# Design review of a nanobody against Csm2

The target was the bacterial CRISPR system Cms protein Csm2.

Target sequence: MKMDKDSSLKLANKLSEDAKKIAQLWEGERGASKNKIRKFFSEFRRIERVYKNGGSTDESFYRILPQLKLIISKVYYDSQRSGNSLPMSIKSFFEKEIKSISVKEDFEEFMLYFEAILGFANLKN

Starting nanobody, numbered sequentially: DVQLVESGGGVVQPGGSLRLSCVASGYSVSSMSFGWYRQAPGKEREKVAHITLYGLTSYADSAKGRFTISRDESKNTVYLQMNSLRPEDTAAYYCRAFNRSEGGYYWGQGTLVTVSS

Co-folded model of the target and the binder:
Amino acid sequence: MKMDKDSSLKLANKLSEDAKKIAQLWEGERGASKNKIRKFFSEFRRIERVYKNGGSTDESFYRILPQLKLIISKVYYDSQRSGNSLPMSIKSFFEKEIKSISVKEDFEEFMLYFEAILGFANLKN
Amino acid sequence: DVQLVESGGGVVQPGGSLRLSCVASGYSVSSMSFGWYRQAPGKEREKVAHITLYGLTSYADSAKGRFTISRDESKNTVYLQMNSLRPEDTAAYYCRAFNRSEGGYYWGQGTLVTVSS
């Protein structure tokens, strides 16, 4: 597949711009804990590692898809600890993003996007 | 509600080209990921091409180098440009969208492509 250089640059810029917007929103949110958000990122990384160890195939993606969906419930049940609940806007972000992941390429793109958000975000503990 | 309407199918000789269109309504194509799938008679539906929310594309081995998926936000349309068509490309072609906001899949009704000598 030949990809136009200008198209590749445009898409990379759009991903970075959207990631920066999300990062700015998170910086303004009370309770946007760096440690909690990085803990969820580590969970996604663990699942990604299993996916890659399975050969990064459609089959390996569908094997890990239930674990990926389970993060939605973990994000919402995180509020059972007093004073440590993530803001609803961030919980909703994770739910919407996980629901958007339908094929392995969506998952691969989300990992780049989430990493970009964390790279831009200056969050507090 | 997302509605998808495919068009552009037809009868073409081997080596020919067709461009399929998938017109979306209800949501912007920039907020959805899309796939083109096909189903030949007696066969299971298979993914041919996919485009992610931020434009990452992927193709089945049988389509690589011949087919191109793209989107046009101004027309709220996703395309499949099919070049160097072969008889084995004969199938019903379906557009599928996944909506980021709702978390649901949507299918078009399909458009028939026949490649025959």

All structures and binding effects described here were computed, not measured.

## 1. Y54->R, S58->G, S101->E

In the binder's CDR2, Y54 lay against target K14, L15, D18 and E109, hydrogen-bonding to the last two, while S58 hydrogen-bonded to target E105. S101 in CDR3 had no lasting contact. The mutant was predicted to bind much more strongly than the starting design.

R54 kept that packing and added salt bridges to target D18 and E109 and a hydrogen bond to target Y113. E101 paired with target K96, while G58 gave up the serine's hydrogen bond. Better charge matching probably helped, although no edit was tested alone. All three were carried forward.

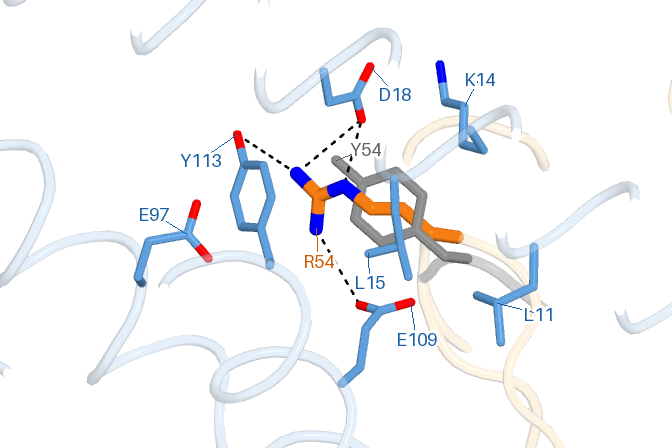
Y54->R near target D18, E109 and Y113, with the old side chain gray, the new one orange and target residues blue. Only one of the repeated predictions is pictured each time, with dashes for its possible hydrogen bonds; some don't hold up in repeat predictions, and the text doesn't count them.

## 2. T52->Y, R100->Q

T52 in CDR2 touched target E105 and hydrogen-bonded to target E109, and R100 in CDR3 formed a salt bridge with target E97. The substitutions sharply reduced predicted affinity relative to the best design so far.

No reliable complex emerged. Tyrosine may have been too large for the threonine's space, and glutamine could not keep the charge pair. Both edits were dropped.

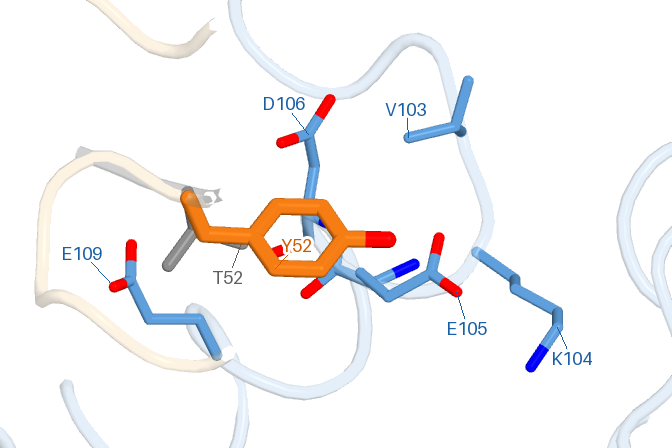
T52->Y overlaid on the earlier pose, near target E105, D106 and E109.

## 3. G55->F, T57->H

In CDR2, G55 grazed target M3, L11 and E109, and T57 grazed target M1, M3 and E105. With both edits introduced, the computed verdict was a large impairment.

The mutant could not be placed with confidence and was set aside. A ring at position 55 may have crowded the target or strained a turn suited to glycine.

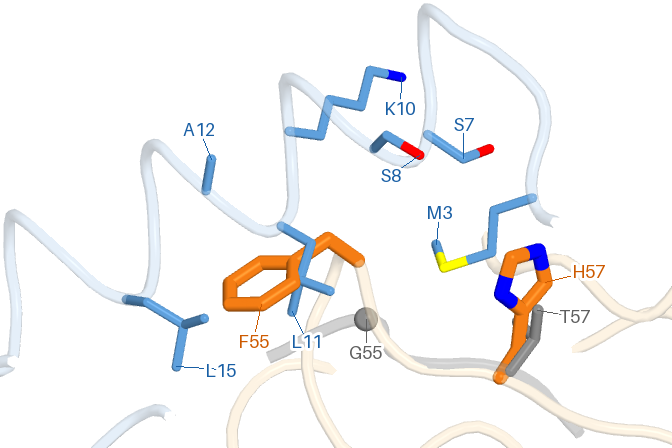
G55->F and T57->H overlaid on the earlier pose, near target M3, S7 and L11.

## 4. T52->S, T57->I

Binder T52 rested against target E105 and E109, hydrogen-bonding to the latter, while T57 only brushed the target's N-terminus and E105. Modelled binding after these edits was better than that of the best design so far.

S52 hydrogen-bonded to target D106 and to the backbone of target E105 and D106, and I57 packed against target M3. Binder G55 and L56 gained backbone hydrogen bonds to target E109, and R54 gained a salt bridge to target E97. The smaller serine may have let CDR2 settle closer while isoleucine supplied a nonpolar partner for methionine. Both edits were kept, their separate contributions unknown.

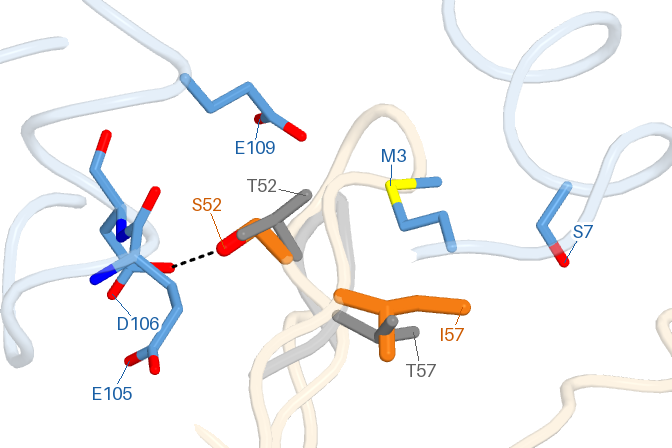
T52->S and T57->I with target M3, E105, D106 and E109.

## 5. R54->P, L56->W

Binder R54 formed salt bridges with target D18 and E97, and L56 sat against target L11, E105, E108 and E109. This mutant was expected to bind far more weakly than the best design so far.

It gave no trustworthy pose and was discarded. Proline removed the charge and may have distorted CDR2, while tryptophan may have overfilled the leucine's site.

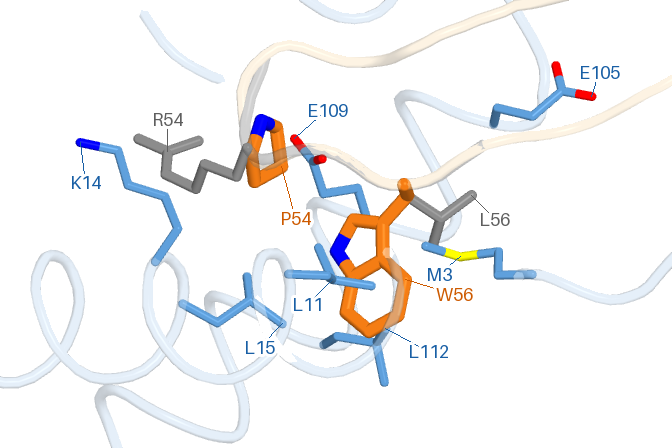
R54->P and L56->W overlaid on the earlier pose, near target L11, L15 and E109.

## 6. L56->V, F98->L, Y105->N

Binder L56 touched target L11 and nearby glutamates. In CDR3, F98 lay on target K99 and S100, and Y105 on target S102. The substitutions greatly lowered predicted affinity and were not kept.

The binding geometry was uncertain. All three side chains became smaller, so lost packing was a plausible cause.

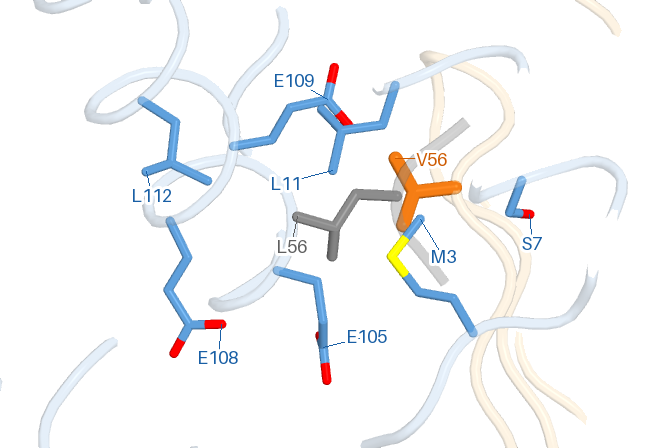
L56->V with target L11, E105, E108 and E109.

## 7. G58->A, Y59->M, R96->T

G58 and Y59 in CDR2 made only glancing contact with target M1 and E105, and R96 in CDR3 hydrogen-bonded to target S102. With these edits, the prediction was a severe loss of binding, and none was retained.

A58 packed against target M1 and E105, M59 remained peripheral, and T96 had no steady partner. Binder S52 traded its bonds to the target backbone for one to target E109, and H50 lost its packing on target E105. These losses may have outweighed the added contacts.

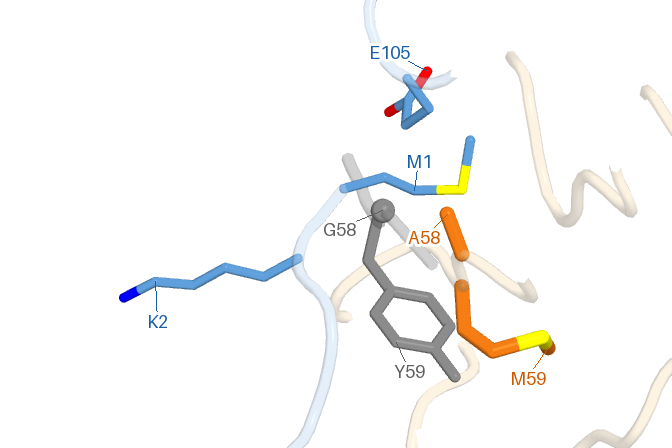
G58->A and Y59->M with target M1, K2 and E105.

## 8. R54->E, G55->L, R96->Q

Binder R54 paired with target D18 and E97, G55 made a backbone hydrogen bond to target E109, and R96 bonded to target S102. Predicted binding after the edits was far worse than that of the best design so far.

No dependable pose was found, and the edits were dropped. E54 would probably have been repelled by the target's acids, though the other edits could also have contributed.

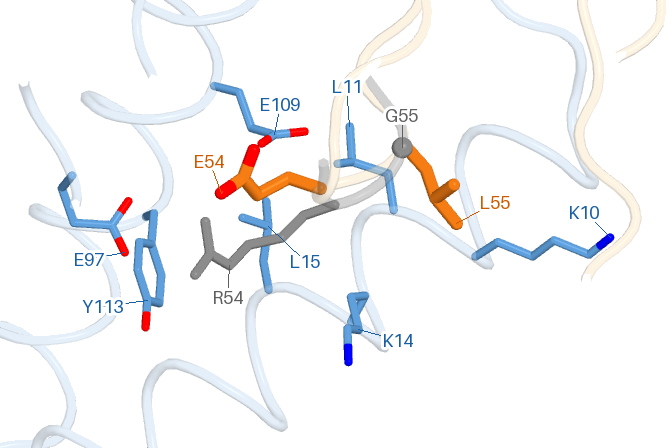
R54->E and G55->L overlaid on the earlier pose, near target L11, E97 and E109.

## 9. G55->D, Y59->N

Binder G55 had a backbone hydrogen bond to target E109, and Y59 skimmed target M1 and E105. The mutant was predicted to bind much more weakly than the best design so far and was not pursued.

D55 held no steady contact, and N59 scarcely reached target M1. Binder S52 and H50 lost the same contacts as in mutant 7. Aspartate may have been unwelcome beside target E109, but both mutants also replaced Y59, which might have supported the loop.

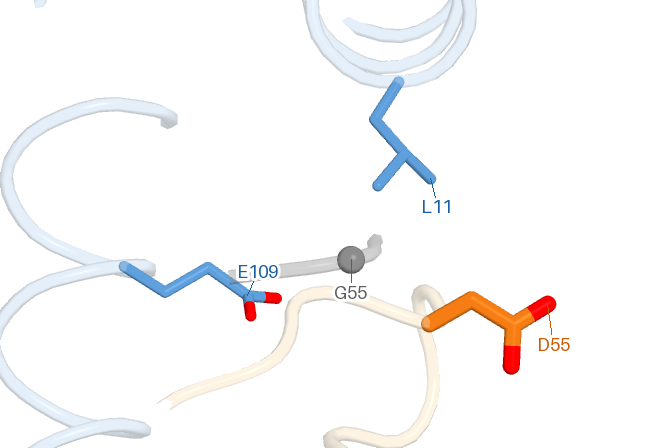
G55->D with target L11 and E109.

## 10. L56->I, G58->L, R100->L

Binder L56 lay against target L11, E105, E108 and E109, G58 brushed target M1 and E105, and R100 paired with target E97. The substitutions cut computed affinity steeply and were rejected.

The binder shifted. I56 touched target M3, E105 and E109, L58 pressed against the target's first three residues and E105, and L100 made only faint contacts. Framework K47 lost its salt bridges to target D58 and E105. Bulk at position 58 may have displaced a binder already missing one charge pair.

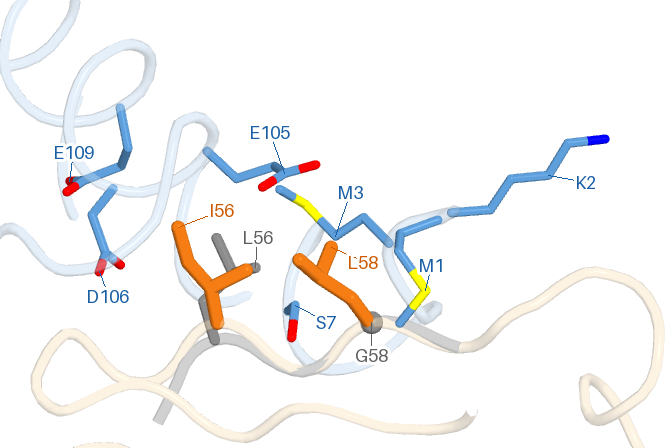
L56->I and G58->L near target M1, M3 and E105, with the old binder overlaid on the new pose.

## 11. S33->L, R54->L, G58->K

S33 in CDR1 lightly touched target D106, R54 bridged target D18 and E97, and G58 lay near target M1 and E105. With all three edits introduced, the modelled verdict was a major impairment.

The mutant had no credible placement and was dropped. Leucine could not replace the arginine's salt bridges, and the larger residues at 33 and 58 may have lacked room.

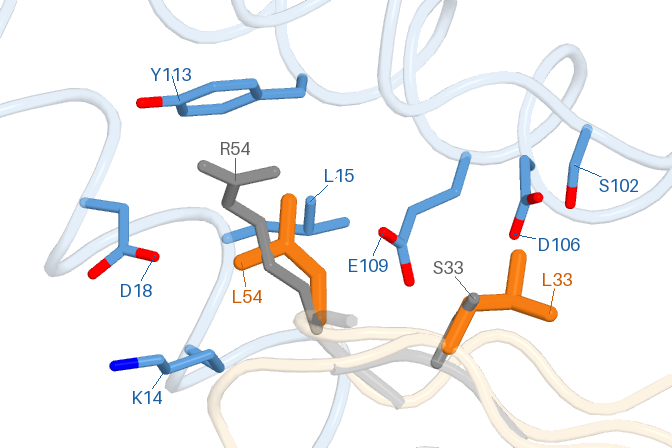
R54->L and S33->L overlaid on the earlier pose, near target D18, D106 and E109.

## 12. E101->D, Y105->F

In CDR3, E101 formed a salt bridge with target K96, and Y105 rested on target S102. Binding after these edits was predicted to be far worse than that of the best design so far, and neither was kept.

No reliable pose emerged. A shorter acid or a missing hydroxyl might have mattered, but the contacts did not explain so large a loss.

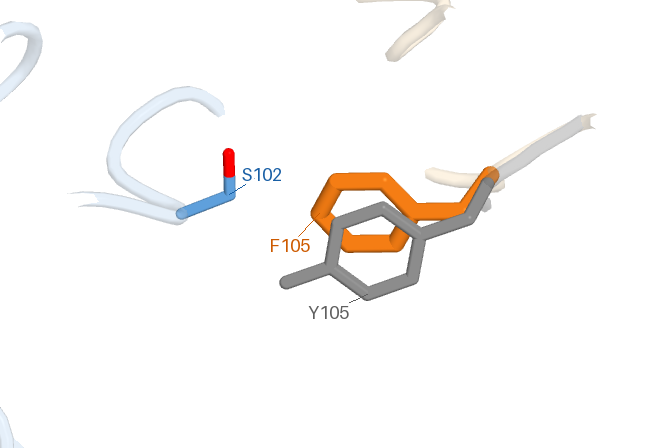
Y105->F overlaid on the earlier pose, beside target S102.

## 13. S52->D, I57->L

Binder S52 hydrogen-bonded to target E105 and D106, and I57 touched target M3. The mutant was expected to show much weaker binding than the best design so far.

Its pose was unresolved, and it was discarded. Aspartate probably brought repulsion from target E105, D106 and E109, though the leucine's effect could not be separated.

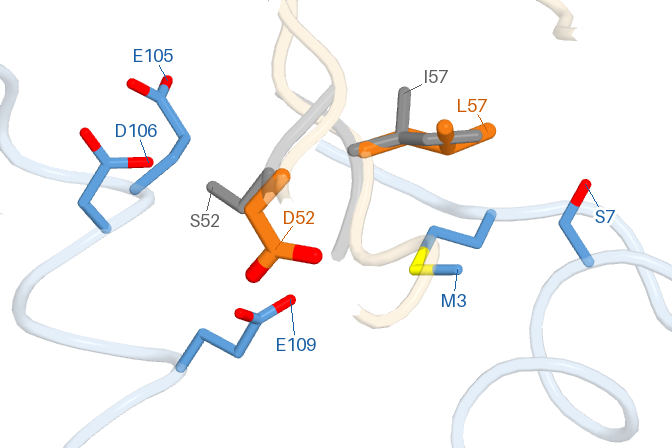
S52->D and I57->L overlaid on the earlier pose, near target M3, E105 and D106.

## 14. H50->Q, G58->A

H50 in CDR2 packed against target V103 and E105 and hydrogen-bonded to target D106, while G58 grazed target M1 and E105. The substitutions strongly reduced predicted affinity and were not adopted.

The complex could not be modelled confidently. Glutamine may have failed to replace the ring's packing, but G58->A, shared with mutant 7, was also suspect.

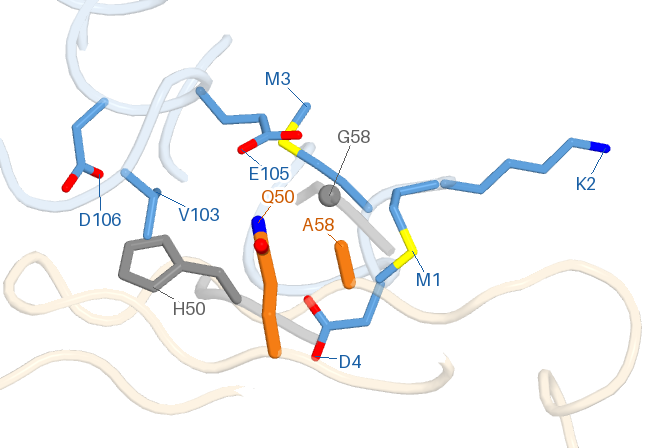
H50->Q and G58->A with target M1, V103, E105 and D106.

## 15. S33->Y, L56->R, E101->Q

Binder S33 just reached target D106, L56 lay against target L11 and three glutamates, and E101 paired with target K96. With these edits, the computed result was a large drop in binding.

No convincing pose was obtained, and the edits were dropped. Despite the nearby acids, position 56 may have needed leucine's shape more than a positive charge. Bulk at 33 and the lost charge at 101 were other possible causes.

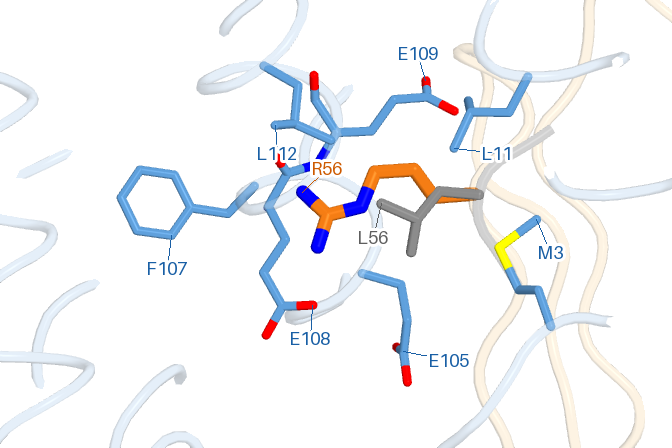
L56->R overlaid on the earlier pose, near target L11, E105, E108 and E109.

## What the predictions favored

The best design overall was mutant 4, carrying T52->S, Y54->R, T57->I, S58->G and S101->E. It had a confidently modelled interface and was predicted to bind far better than the start.

Final sequence: DVQLVESGGGVVQPGGSLRLSCVASGYSVSSMSFGWYRQAPGKEREKVAHISLRGLIGYADSAKGRFTISRDESKNTVYLQMNSLRPEDTAAYYCRAFNREEGGYYWGQGTLVTVSS

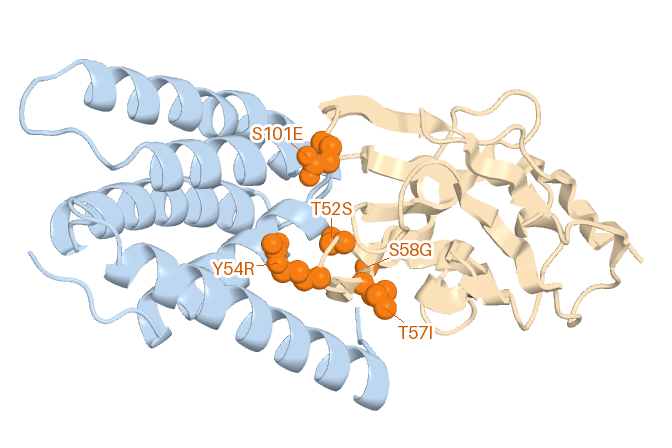
The final complex, with the target pale blue, the binder pale orange and side chains that differ from the start as orange spheres.

The predictions favored a CDR2 fitted closely to target E105, D106 and E109. On the binder, that meant histidine at 50, a small hydrogen-bonding serine at 52, arginine at 54 reaching target D18 and E97, and glycine at 55 and 58. Nonpolar L56 and I57 met target L11 and M3, respectively.

Around that core, the models favored complementary charges: binder K47 with target D58 and E105, R100 with target E97, and E101 with target K96. The binder's aromatic F98 and Y105 and hydrogen-bonding R96 covered target K99, S100 and S102.

The predictions disfavored mutants with acids at binder positions 52, 54 or 55, added bulk at 33, 52, 55 or 58, replacements for L56, or altered CDR3 contact residues. Because every mutant combined edits, these preferences for individual positions remained inferences.